Reading a Binder Surface: A Minibinder on a Myb-like Domain Protein

The surface to be covered is built mostly from helices of the target, with a few loop residues at its edge. It mixes greasy side chains with many charged ones, acids and bases lying close together. A binder here has to bury the greasy parts while answering each charge with its opposite.

The target is a Myb-like domain-containing protein from Acroporidae, a family of stony corals; the sequence may be one domain of it. The binder is a 71-residue minibinder. Poses and outcomes here all come from structure prediction; nothing has been measured in a laboratory.

Target sequence: MAPFRWPEARHELALAKEVAQHSPEKPDEWNAVAKRLGKAFSTDSCSVELKGRGCREKMDRILTKYKEEDMKGLKRSGTEEEFTEIQQLCEDILVYRRDMIEIRKIEKESRMKKDQEDKRKGEEMRQAAVERLAKRRSDAGTSGGATCDVSSSGSDEETPSKGNI
Starting binder sequence: SLARIIDIFERYIDDAGSFAAQGFLRILQRYQRNGRYSSRRAIRRFKRRLERYRDDDNPNKREFARLVIAL

In silico complex, binder last:
Amino acid sequence: MAPFRWPEARHELALAKEVAQHSPEKPDEWNAVAKRLGKAFSTDSCSVELKGRGCREKMDRILTKYKEEDMKGLKRSGTEEEFTEIQQLCEDILVYRRDMIEIRKIEKESRMKKDQEDKRKGEEMRQAAVERLAKRRSDAGTSGGATCDVSSSGSDEETPSKGNI
Amino acid sequence: SLARIIDIFERYIDDAGSFAAQGFLRILQRYQRNGRYSSRRAIRRFKRRLERYRDDDNPNKREFARLVIAL
Repeated sequence: MAPFRWPEARHELALAKEVAQHSPEKPDEWNAVAKRLGKAFSTDSCSVELKGRGCREKMDRILTKYKEEDMKGLKRSGTEEEFTEIQQLCEDILVYRRDMIEIRKIEKESRMKKDQEDKRKGEEMRQAAVERLAKRRSDAGTSGGATCDVSSSGSDEETPSKGNI
Repeated sequence: SLARIIDIFERYIDDAGSFAAQGFLRILQRYQRNGRYSSRRAIRRFKRRLERYRDDDNPNKREFARLVIAL
């Protein structure tokens, strides 16, 4: 059976609507798009079977053509309403794709920044522990001089409540 | 499509700093102003889920939730 060649503007519009609505990225998602469109394009006399990769590649060609036409100010053939709608859908798809790239960049940068902050907080916690240990050693030396006769030289800030922990 | 963006924001909320959160807010705001009804509905549901973070122990979660709810 010959490959489907997208013979009418309504077929390209239907693909653009599917992509704008569902934003397929993984092969399974593209296969779902292809299955829905194949069913919608089939007639009693012509069975249409589409593949997800074919739909993705066709959408990429449509977007490439849209970018070229926008740059040149050219219009495609077809009804004016369909032509305007597919142009809007292409813009929506391109904006979504840029947003996803930006979000993934933000996610990566935020992960890296969190890792740096975790290292800094770990250093602060170690430094605070060192300072508490130094203070306890100083307090133990001071109290060993005069005021405390209780053998508390082993006391840490974790002293249990009297009677238990 | 917006659902995927929201899923990323939700996973991100644990790690978010104020700077990164503003990038996400700009994107959400665009969809709220210019998006389809389903996009605005998805944002409304997201705001509702974030109400639970108003009292979260993590200050980044509290601030991010506050900013998104205010959209």

The covered surface takes in target residues 20 to 29, a long helical stretch from 89 to 114, and a loop around 161 to 165. The starting design is the first reference, and it has no modelled pose firm enough to read contacts from. Each step changes the current reference, and a mutation is kept only if the variant is predicted to be better.

Step 1. Claim: the S1I/R30H variant and the reference are predicted to bind the target about equally. True or false?
Result: False; the variant is predicted to bind worse, and the reference stays. Ser1 is in the loop at the binder's start and Arg30 is in helix 2. Neither design gives a trustworthy pose, so contacts cannot explain the drop. One mutation removes a small polar group and the other weakens a positive charge, but the pair cannot be separated.

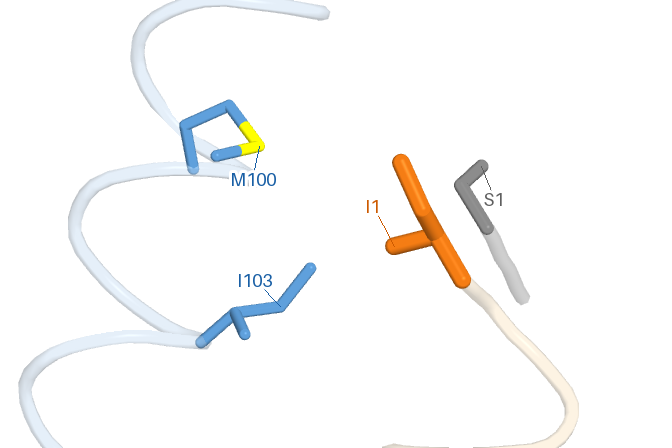
Close-up of S1I, with the old side chain gray, the new one orange and target residues Met100 and Ile103 blue; the old binder is laid onto the new pose. Only one of the repeated predictions is pictured each time, with dashes for its possible hydrogen bonds; the discussion ignores those that don't recur across predictions.

Step 2. How does R4F alter the way the binder is predicted to recognise the target?
Result: Predicted recognition worsens, and the reference is unchanged. Residue 4 is in helix 1 of the binder. The mutation swaps a long, positively charged side chain for an aromatic ring without charge. With no reliable pose on either side, the loss of charge is only a possible reason.

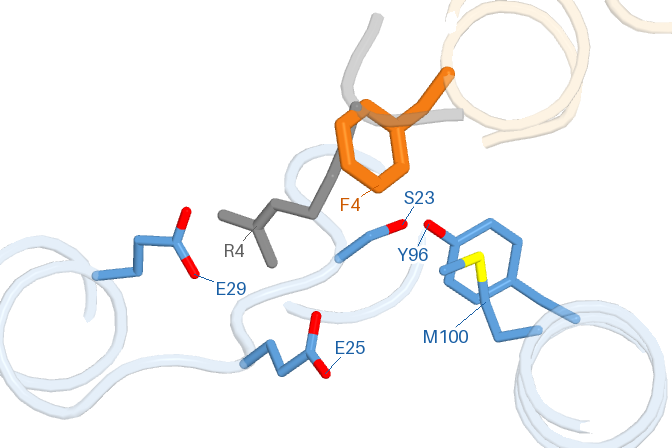
Close-up of R4F, with target residues Ser23, Glu25, Glu29, Tyr96 and Met100.

Step 3. Does I5K weaken or strengthen predicted binding to the target?
Result: It weakens it, by prediction, so Ile5 stays. This helix 1 position changes from a greasy side chain to a charged one. Lysine is costly to bury, which may be the trouble, though the models show no dependable contacts to confirm it.

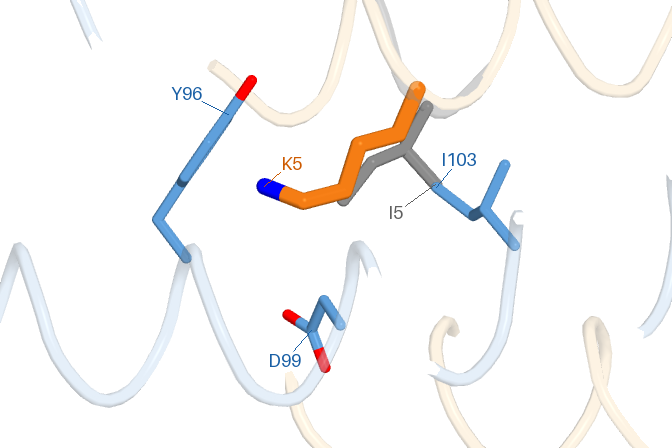
Close-up of I5K, with target residues Tyr96, Asp99 and Ile103; the old binder is laid onto the new pose.

Step 4. Will F24I/R30H let the binder engage the target more strongly, as predicted?
Result: No, less strongly is the prediction, and neither mutation is kept. Both positions are in helix 2. F24I trades an aromatic ring for a smaller greasy side chain, while R30H gives up a full, dependable positive charge. Either could matter, but no pose is clear enough to say which.

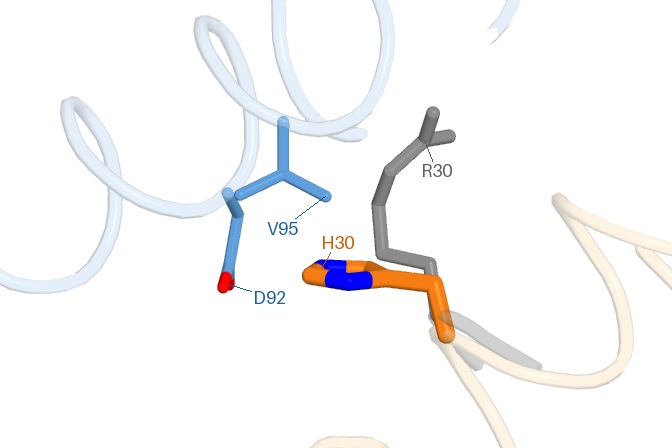
Close-up of R30H, with target residues Asp92 and Val95; the old binder is laid onto the new pose.

Step 5. Is the Y12D/Y31F variant worth synthesizing if the goal is tighter binding?
Result: No, it is predicted to bind worse, and the reference holds. Tyr12 in helix 1 becomes a small acid; Tyr31 in helix 2 keeps its ring but loses its hydroxyl. Y12D is the more drastic change chemically, yet without a readable interface the blame cannot be assigned.

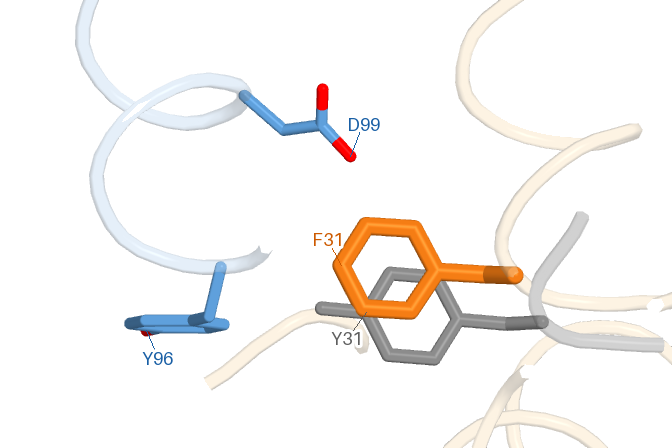
Close-up of Y31F, with target residues Tyr96 and Asp99.

Step 6. Claim: S1K/I8N leaves predicted binding about equal to that of the reference. True or false?
Result: False; the variant is predicted to bind worse and is set aside. S1K puts a positive charge at the start of the chain, and I8N puts a polar amide in place of a greasy side chain in helix 1. The contacts are again unresolved, and the two effects are mixed.

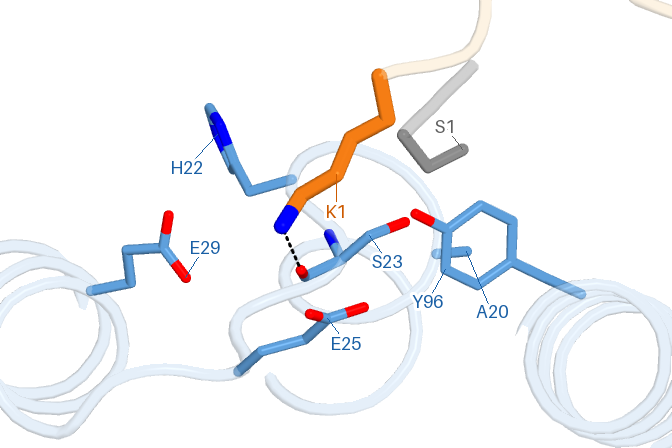
Close-up of S1K, with target residues Ala20, His22, Ser23, Glu25, Glu29 and Tyr96.

Step 7. How does I8N, on its own, alter the predicted recognition of the target?
Result: Recognition worsens in the prediction, and Ile8 stays. Here the helix 1 mutation is isolated, so the drop belongs to it. Asparagine is polar where isoleucine is greasy, which probably costs packing against the target or within the binder. The models cannot settle which.

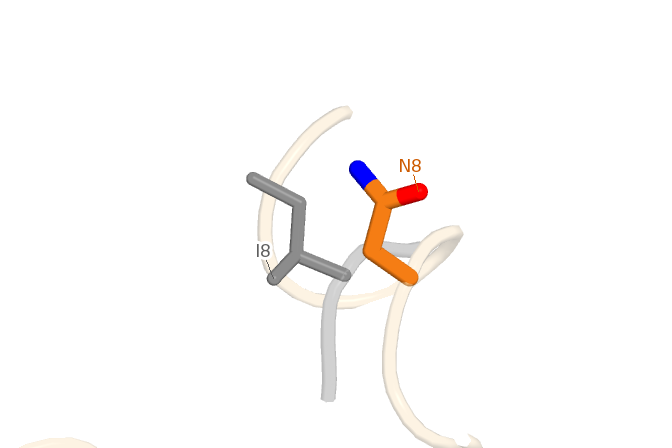
Close-up of I8N, with the old binder laid onto the new pose; no target residue is close enough to be drawn.

Step 8. Does R41E weaken or strengthen predicted binding to the target?
Result: It strengthens it greatly, by prediction, and R41E becomes part of the reference. Residue 41 is in helix 3, and the new glutamate makes no steady contact with the target, so direct contact does not explain the gain. The position sits among several arginines, Arg40, Arg44 and Arg45 included. An acid there may ease their mutual repulsion and steady the binder itself.

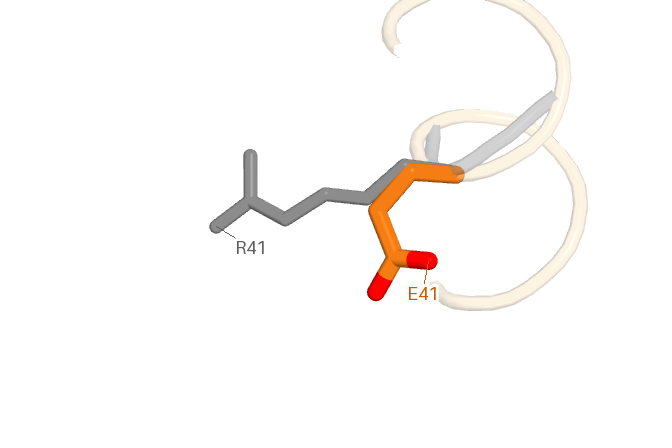
Close-up of R41E, with the old binder laid onto the new pose; no target residue is close enough to be drawn.

Step 9. Will F19R/R36G let the binder engage the target more strongly, as predicted?
Result: No, less strongly is the prediction, and the reference stands. In the reference, Phe19 in helix 2 lies against the target's Ile106, Glu109, Ser110 and Lys113, and Arg36, in the loop after that helix, forms a salt bridge with target Asp92. Both replacements lose these contacts, the pose shifts, and binder Tyr31 no longer packs against Asp99. Glycine has no side chain to pair with an acid, a likely part of the loss, but the two mutations are not separated.

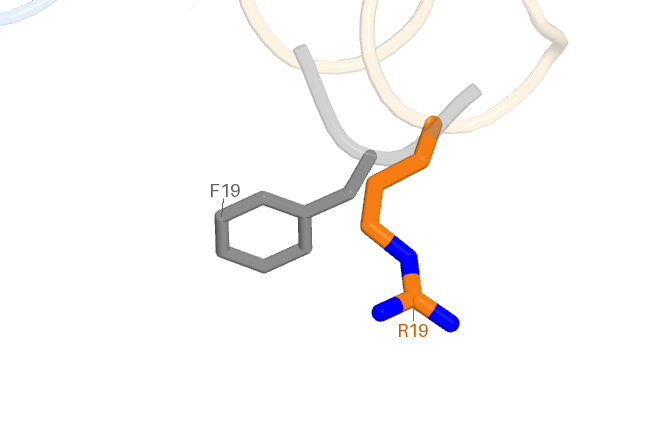
Close-up of F19R, with the old binder laid onto the new pose; no target residue is close enough to be drawn.

Step 10. Is the Y12I variant worth synthesizing if the goal is tighter binding?
Result: Probably not; predicted binding is about the same, and the reference keeps Tyr12. That tyrosine, in helix 1, hydrogen-bonds to target Glu107. Isoleucine gives up the bond but packs against Ile106 and Glu107. Elsewhere binder Arg4, Ile5 and Ile8 gain packing while Phe19 and Ile27 lose some. The gains and losses may simply cancel.

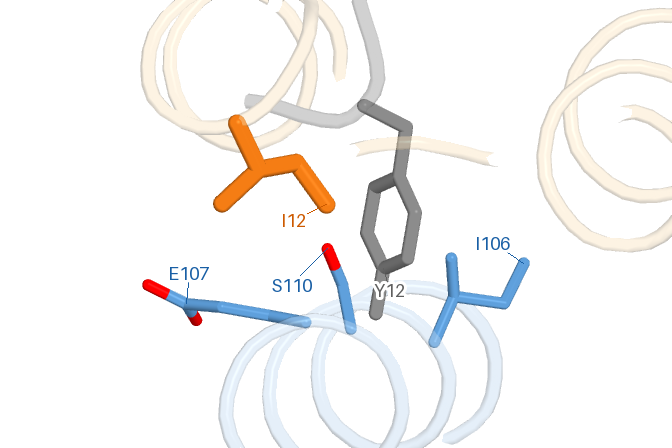
Close-up of Y12I, with target residues Ile106, Glu107 and Ser110; the old binder is laid onto the new pose.

Step 11. Claim: the S1I/R36K variant and the reference are predicted to bind about equally. True or false?
Result: False; the variant is predicted to bind far worse, and it is dropped. In the reference, Ser1's side chain hydrogen-bonds to the backbone of target Gln21, its own backbone bonds to Ser23, and Arg36 pairs with Asp92. The variant has no dependable pose. Isoleucine's side chain cannot hydrogen-bond, whereas lysine at least keeps the positive charge, so S1I is the more suspect change, though not proven to be the cause.

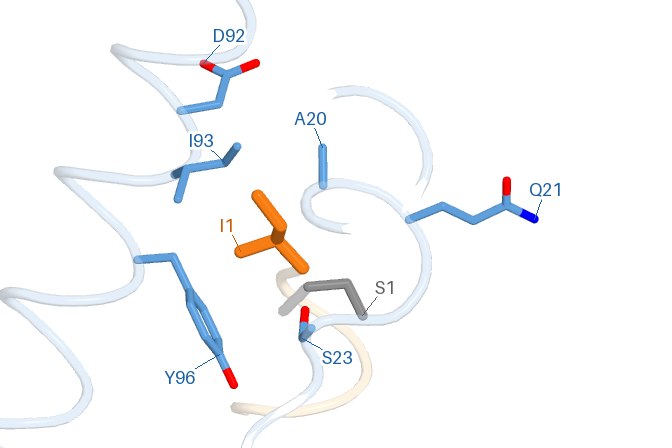
Close-up of S1I, with target residues Ala20, Gln21, Ser23, Asp92, Ile93 and Tyr96.

Step 12. How does G23R alter the predicted recognition of the target?
Result: Recognition improves in the prediction, and G23R joins R41E in the reference. Gly23 in helix 2 makes only slight contact with target Ile106. Arginine packs against that isoleucine and forms salt bridges with Glu102 and Glu109. Phe19 loses its packing on Glu109 and Ser110, but placing a positive charge between two acids plausibly outweighs that.

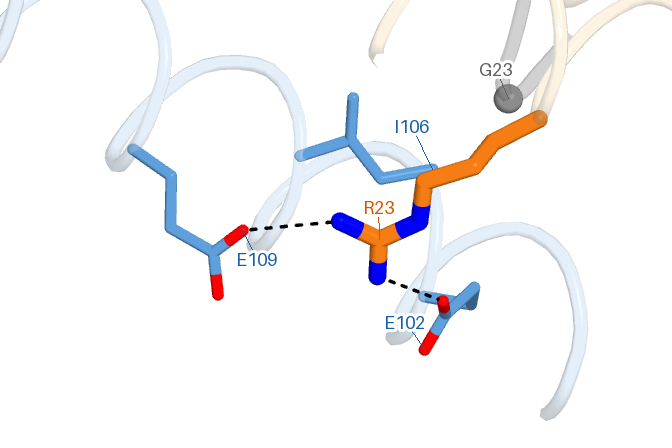
Close-up of G23R, with target residues Glu102, Ile106 and Glu109.

Step 13. Does Y31W weaken or strengthen predicted binding to the target?
Result: It weakens it severely, by prediction, so Tyr31 remains. This helix 2 tyrosine hydrogen-bonds to target Asp99 and packs against it. Tryptophan keeps both contacts and adds packing on Tyr96 and Ile103, yet the pose shifts, costing Arg4 its contact with Met100 and Ile8 its contacts with Ile103 and Glu107. The bulkier ring probably fits only by displacing its neighbours.

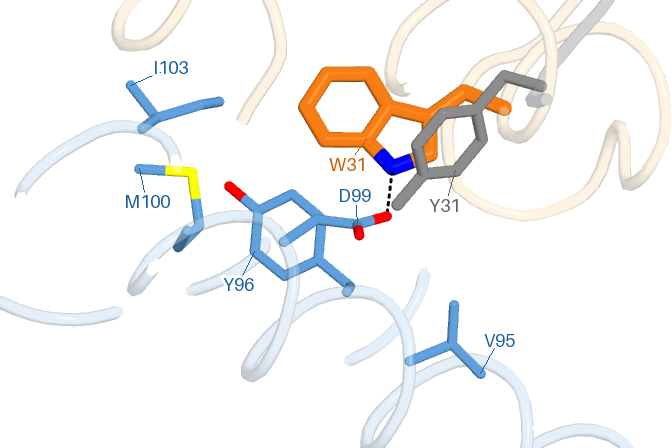
Close-up of Y31W, with target residues Val95, Tyr96, Asp99, Met100 and Ile103.

Step 14. Will G17D let the binder engage the target more strongly, as predicted?
Result: No, about as strongly is the prediction, and the reference does not change. Gly17, in the loop between helices 1 and 2, has no steady contact with the target. Aspartate gains a salt bridge with Lys113, but binder Arg11 loses one with Glu107 and Arg4 loses packing on Glu25. One charge pair gained for another lost may explain the level result.

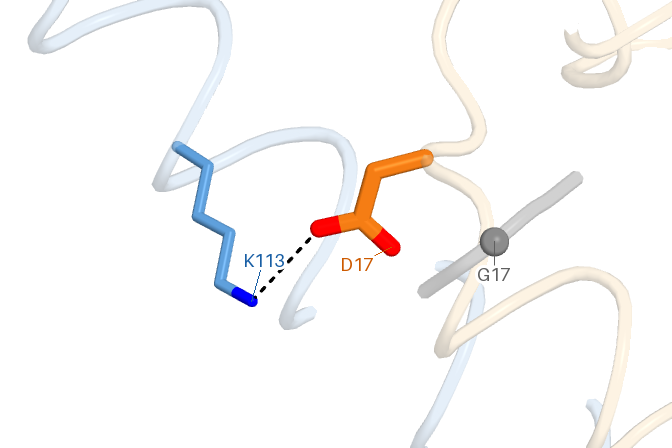
Close-up of G17D, with target residue Lys113; the old binder is laid onto the new pose.

Step 15. Is the R4M variant worth synthesizing if the goal is tighter binding?
Result: No, it is predicted to bind far worse, and Arg4 stays. Arg4's side chain hydrogen-bonds to the backbone of target Ser23 and forms salt bridges with Glu25 and Glu29, despite lying near the like-charged Arg104. Methionine keeps only the packing on Met100. The loss of a charge facing two acids is the likely reason.

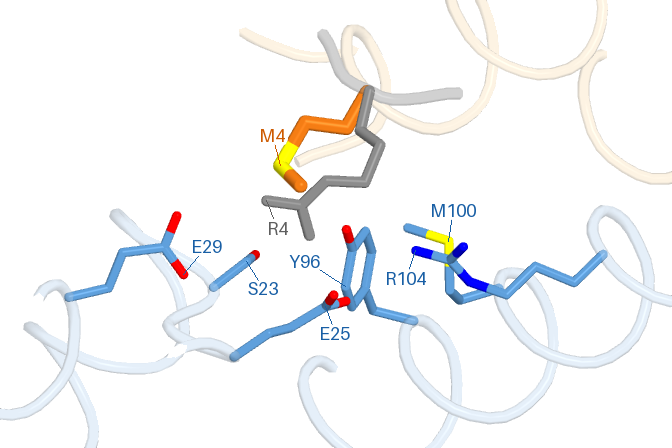
Close-up of R4M, with target residues Ser23, Glu25, Glu29, Tyr96, Met100 and Arg104.

Step 16. Claim: the R4K/Y12I variant and the reference are predicted to bind the target about equally. True or false?
Result: False; the variant is predicted to bind better, and both mutations enter the reference. Lys4 keeps the hydrogen bond to Ser23's backbone and the salt bridge with Glu29, losing the one with Glu25 and the close approach to Arg104. Ile12 packs on Ile106 and Glu107, where Tyr12 now makes only slight contact. The pose shifts, and Ile5 and Ile8 gain packing while Phe24, Ile27 and Arg36 lose some. Better greasy packing may help, but the credit is shared: Y12I alone is level in step 10, against an earlier reference, and R4K is never tried alone.

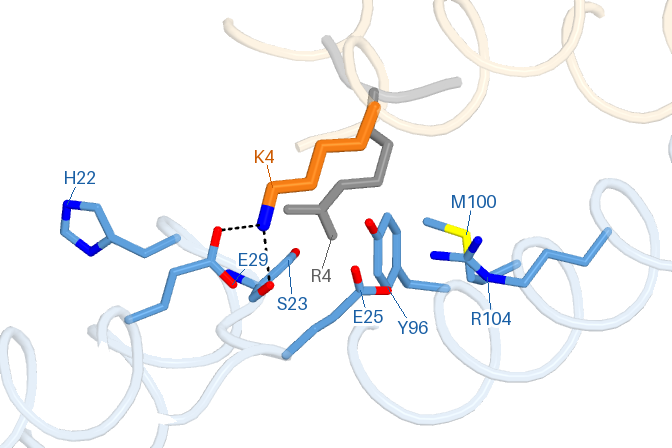
Close-up of R4K, with target residues His22, Ser23, Glu25, Glu29, Tyr96, Met100 and Arg104.

Step 17. How does R30I/Y31F alter the predicted recognition of the target?
Result: Recognition worsens in the prediction, and the reference stays as it is. Arg30 forms a salt bridge with target Asp99, and Tyr31 hydrogen-bonds to the same residue. Ile30 packs instead on Asp92, Val95 and Tyr96, and Phe31 on Tyr96, in a different pose. Losing both polar links to one acid probably hurts, though the mutations' shares are unknown.

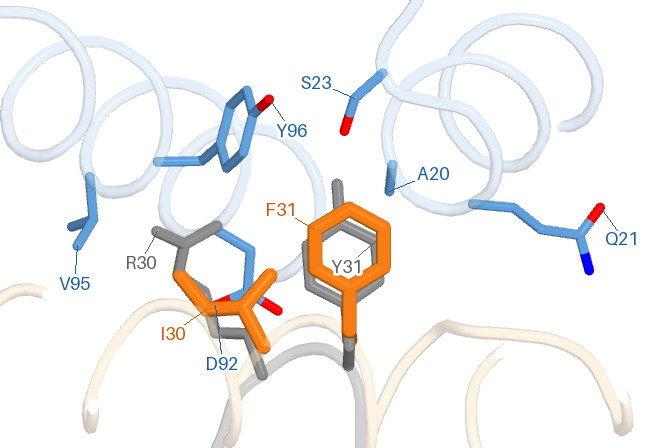
Close-up of R30I/Y31F, with target residues Ala20, Gln21, Ser23, Asp92, Val95 and Tyr96; the old binder is laid onto the new pose.

The best design overall is therefore the one from step 16, carrying R4K, Y12I, G23R and R41E. It is predicted to bind far better than the starting design, with a confident modelled interface.

Final binder sequence: SLAKIIDIFERIIDDAGSFAAQRFLRILQRYQRNGRYSSREAIRRFKRRLERYRDDDNPNKREFARLVIAL

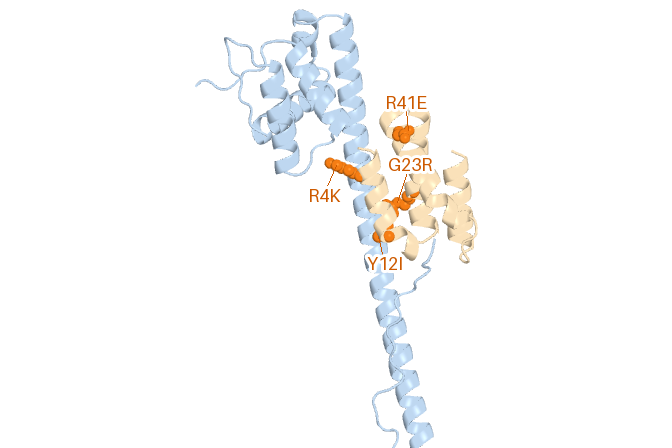
The whole final complex, with the target pale blue, the binder pale orange and the side chains that differ from the start shown as orange spheres.

What this target wants from a binder

The predictions favor a greasy ridge along helix 1. Ile5, Ile8, Phe9 and Ile12 of the final binder pack among target residues from Tyr96 to Glu107, helped by Phe24 and Ile27 in helix 2. Lysine at 5 and asparagine at 8 are each predicted to be worse when tried alone. Position 12 is more tolerant: tyrosine and isoleucine come out level in the one direct comparison.

Around that ridge, the predictions favor positive charges set against the target's acids. Position 4 wants a long basic side chain near Glu29; phenylalanine and methionine both do worse, while lysine appears in a better design alongside Y12I. Arginine at 23 answers Glu102 and Glu109. In the final model Arg30 meets Asp99 and Arg36 meets Asp92, but every change at those two positions comes with a second mutation, so their importance is likely rather than isolated.

Tyrosine suits position 31, where it both packs on and hydrogen-bonds to Asp99. Tryptophan alone is far worse, and phenylalanine appears only in worse pairs. Serine at 1 also looks worth keeping, with the same caution about pairs.

A second, smaller patch forms where Ile13, Ala16, Ala21 and Phe64 of the binder gather around the target's Ile165; no step tests it. Finally, R41E is a reminder to look beyond the interface: a residue without steady target contact accompanies a large predicted gain. What to avoid, then, is burying charge or polar groups in the greasy ridge, removing the basic side chain at position 4, and adding bulk at position 31.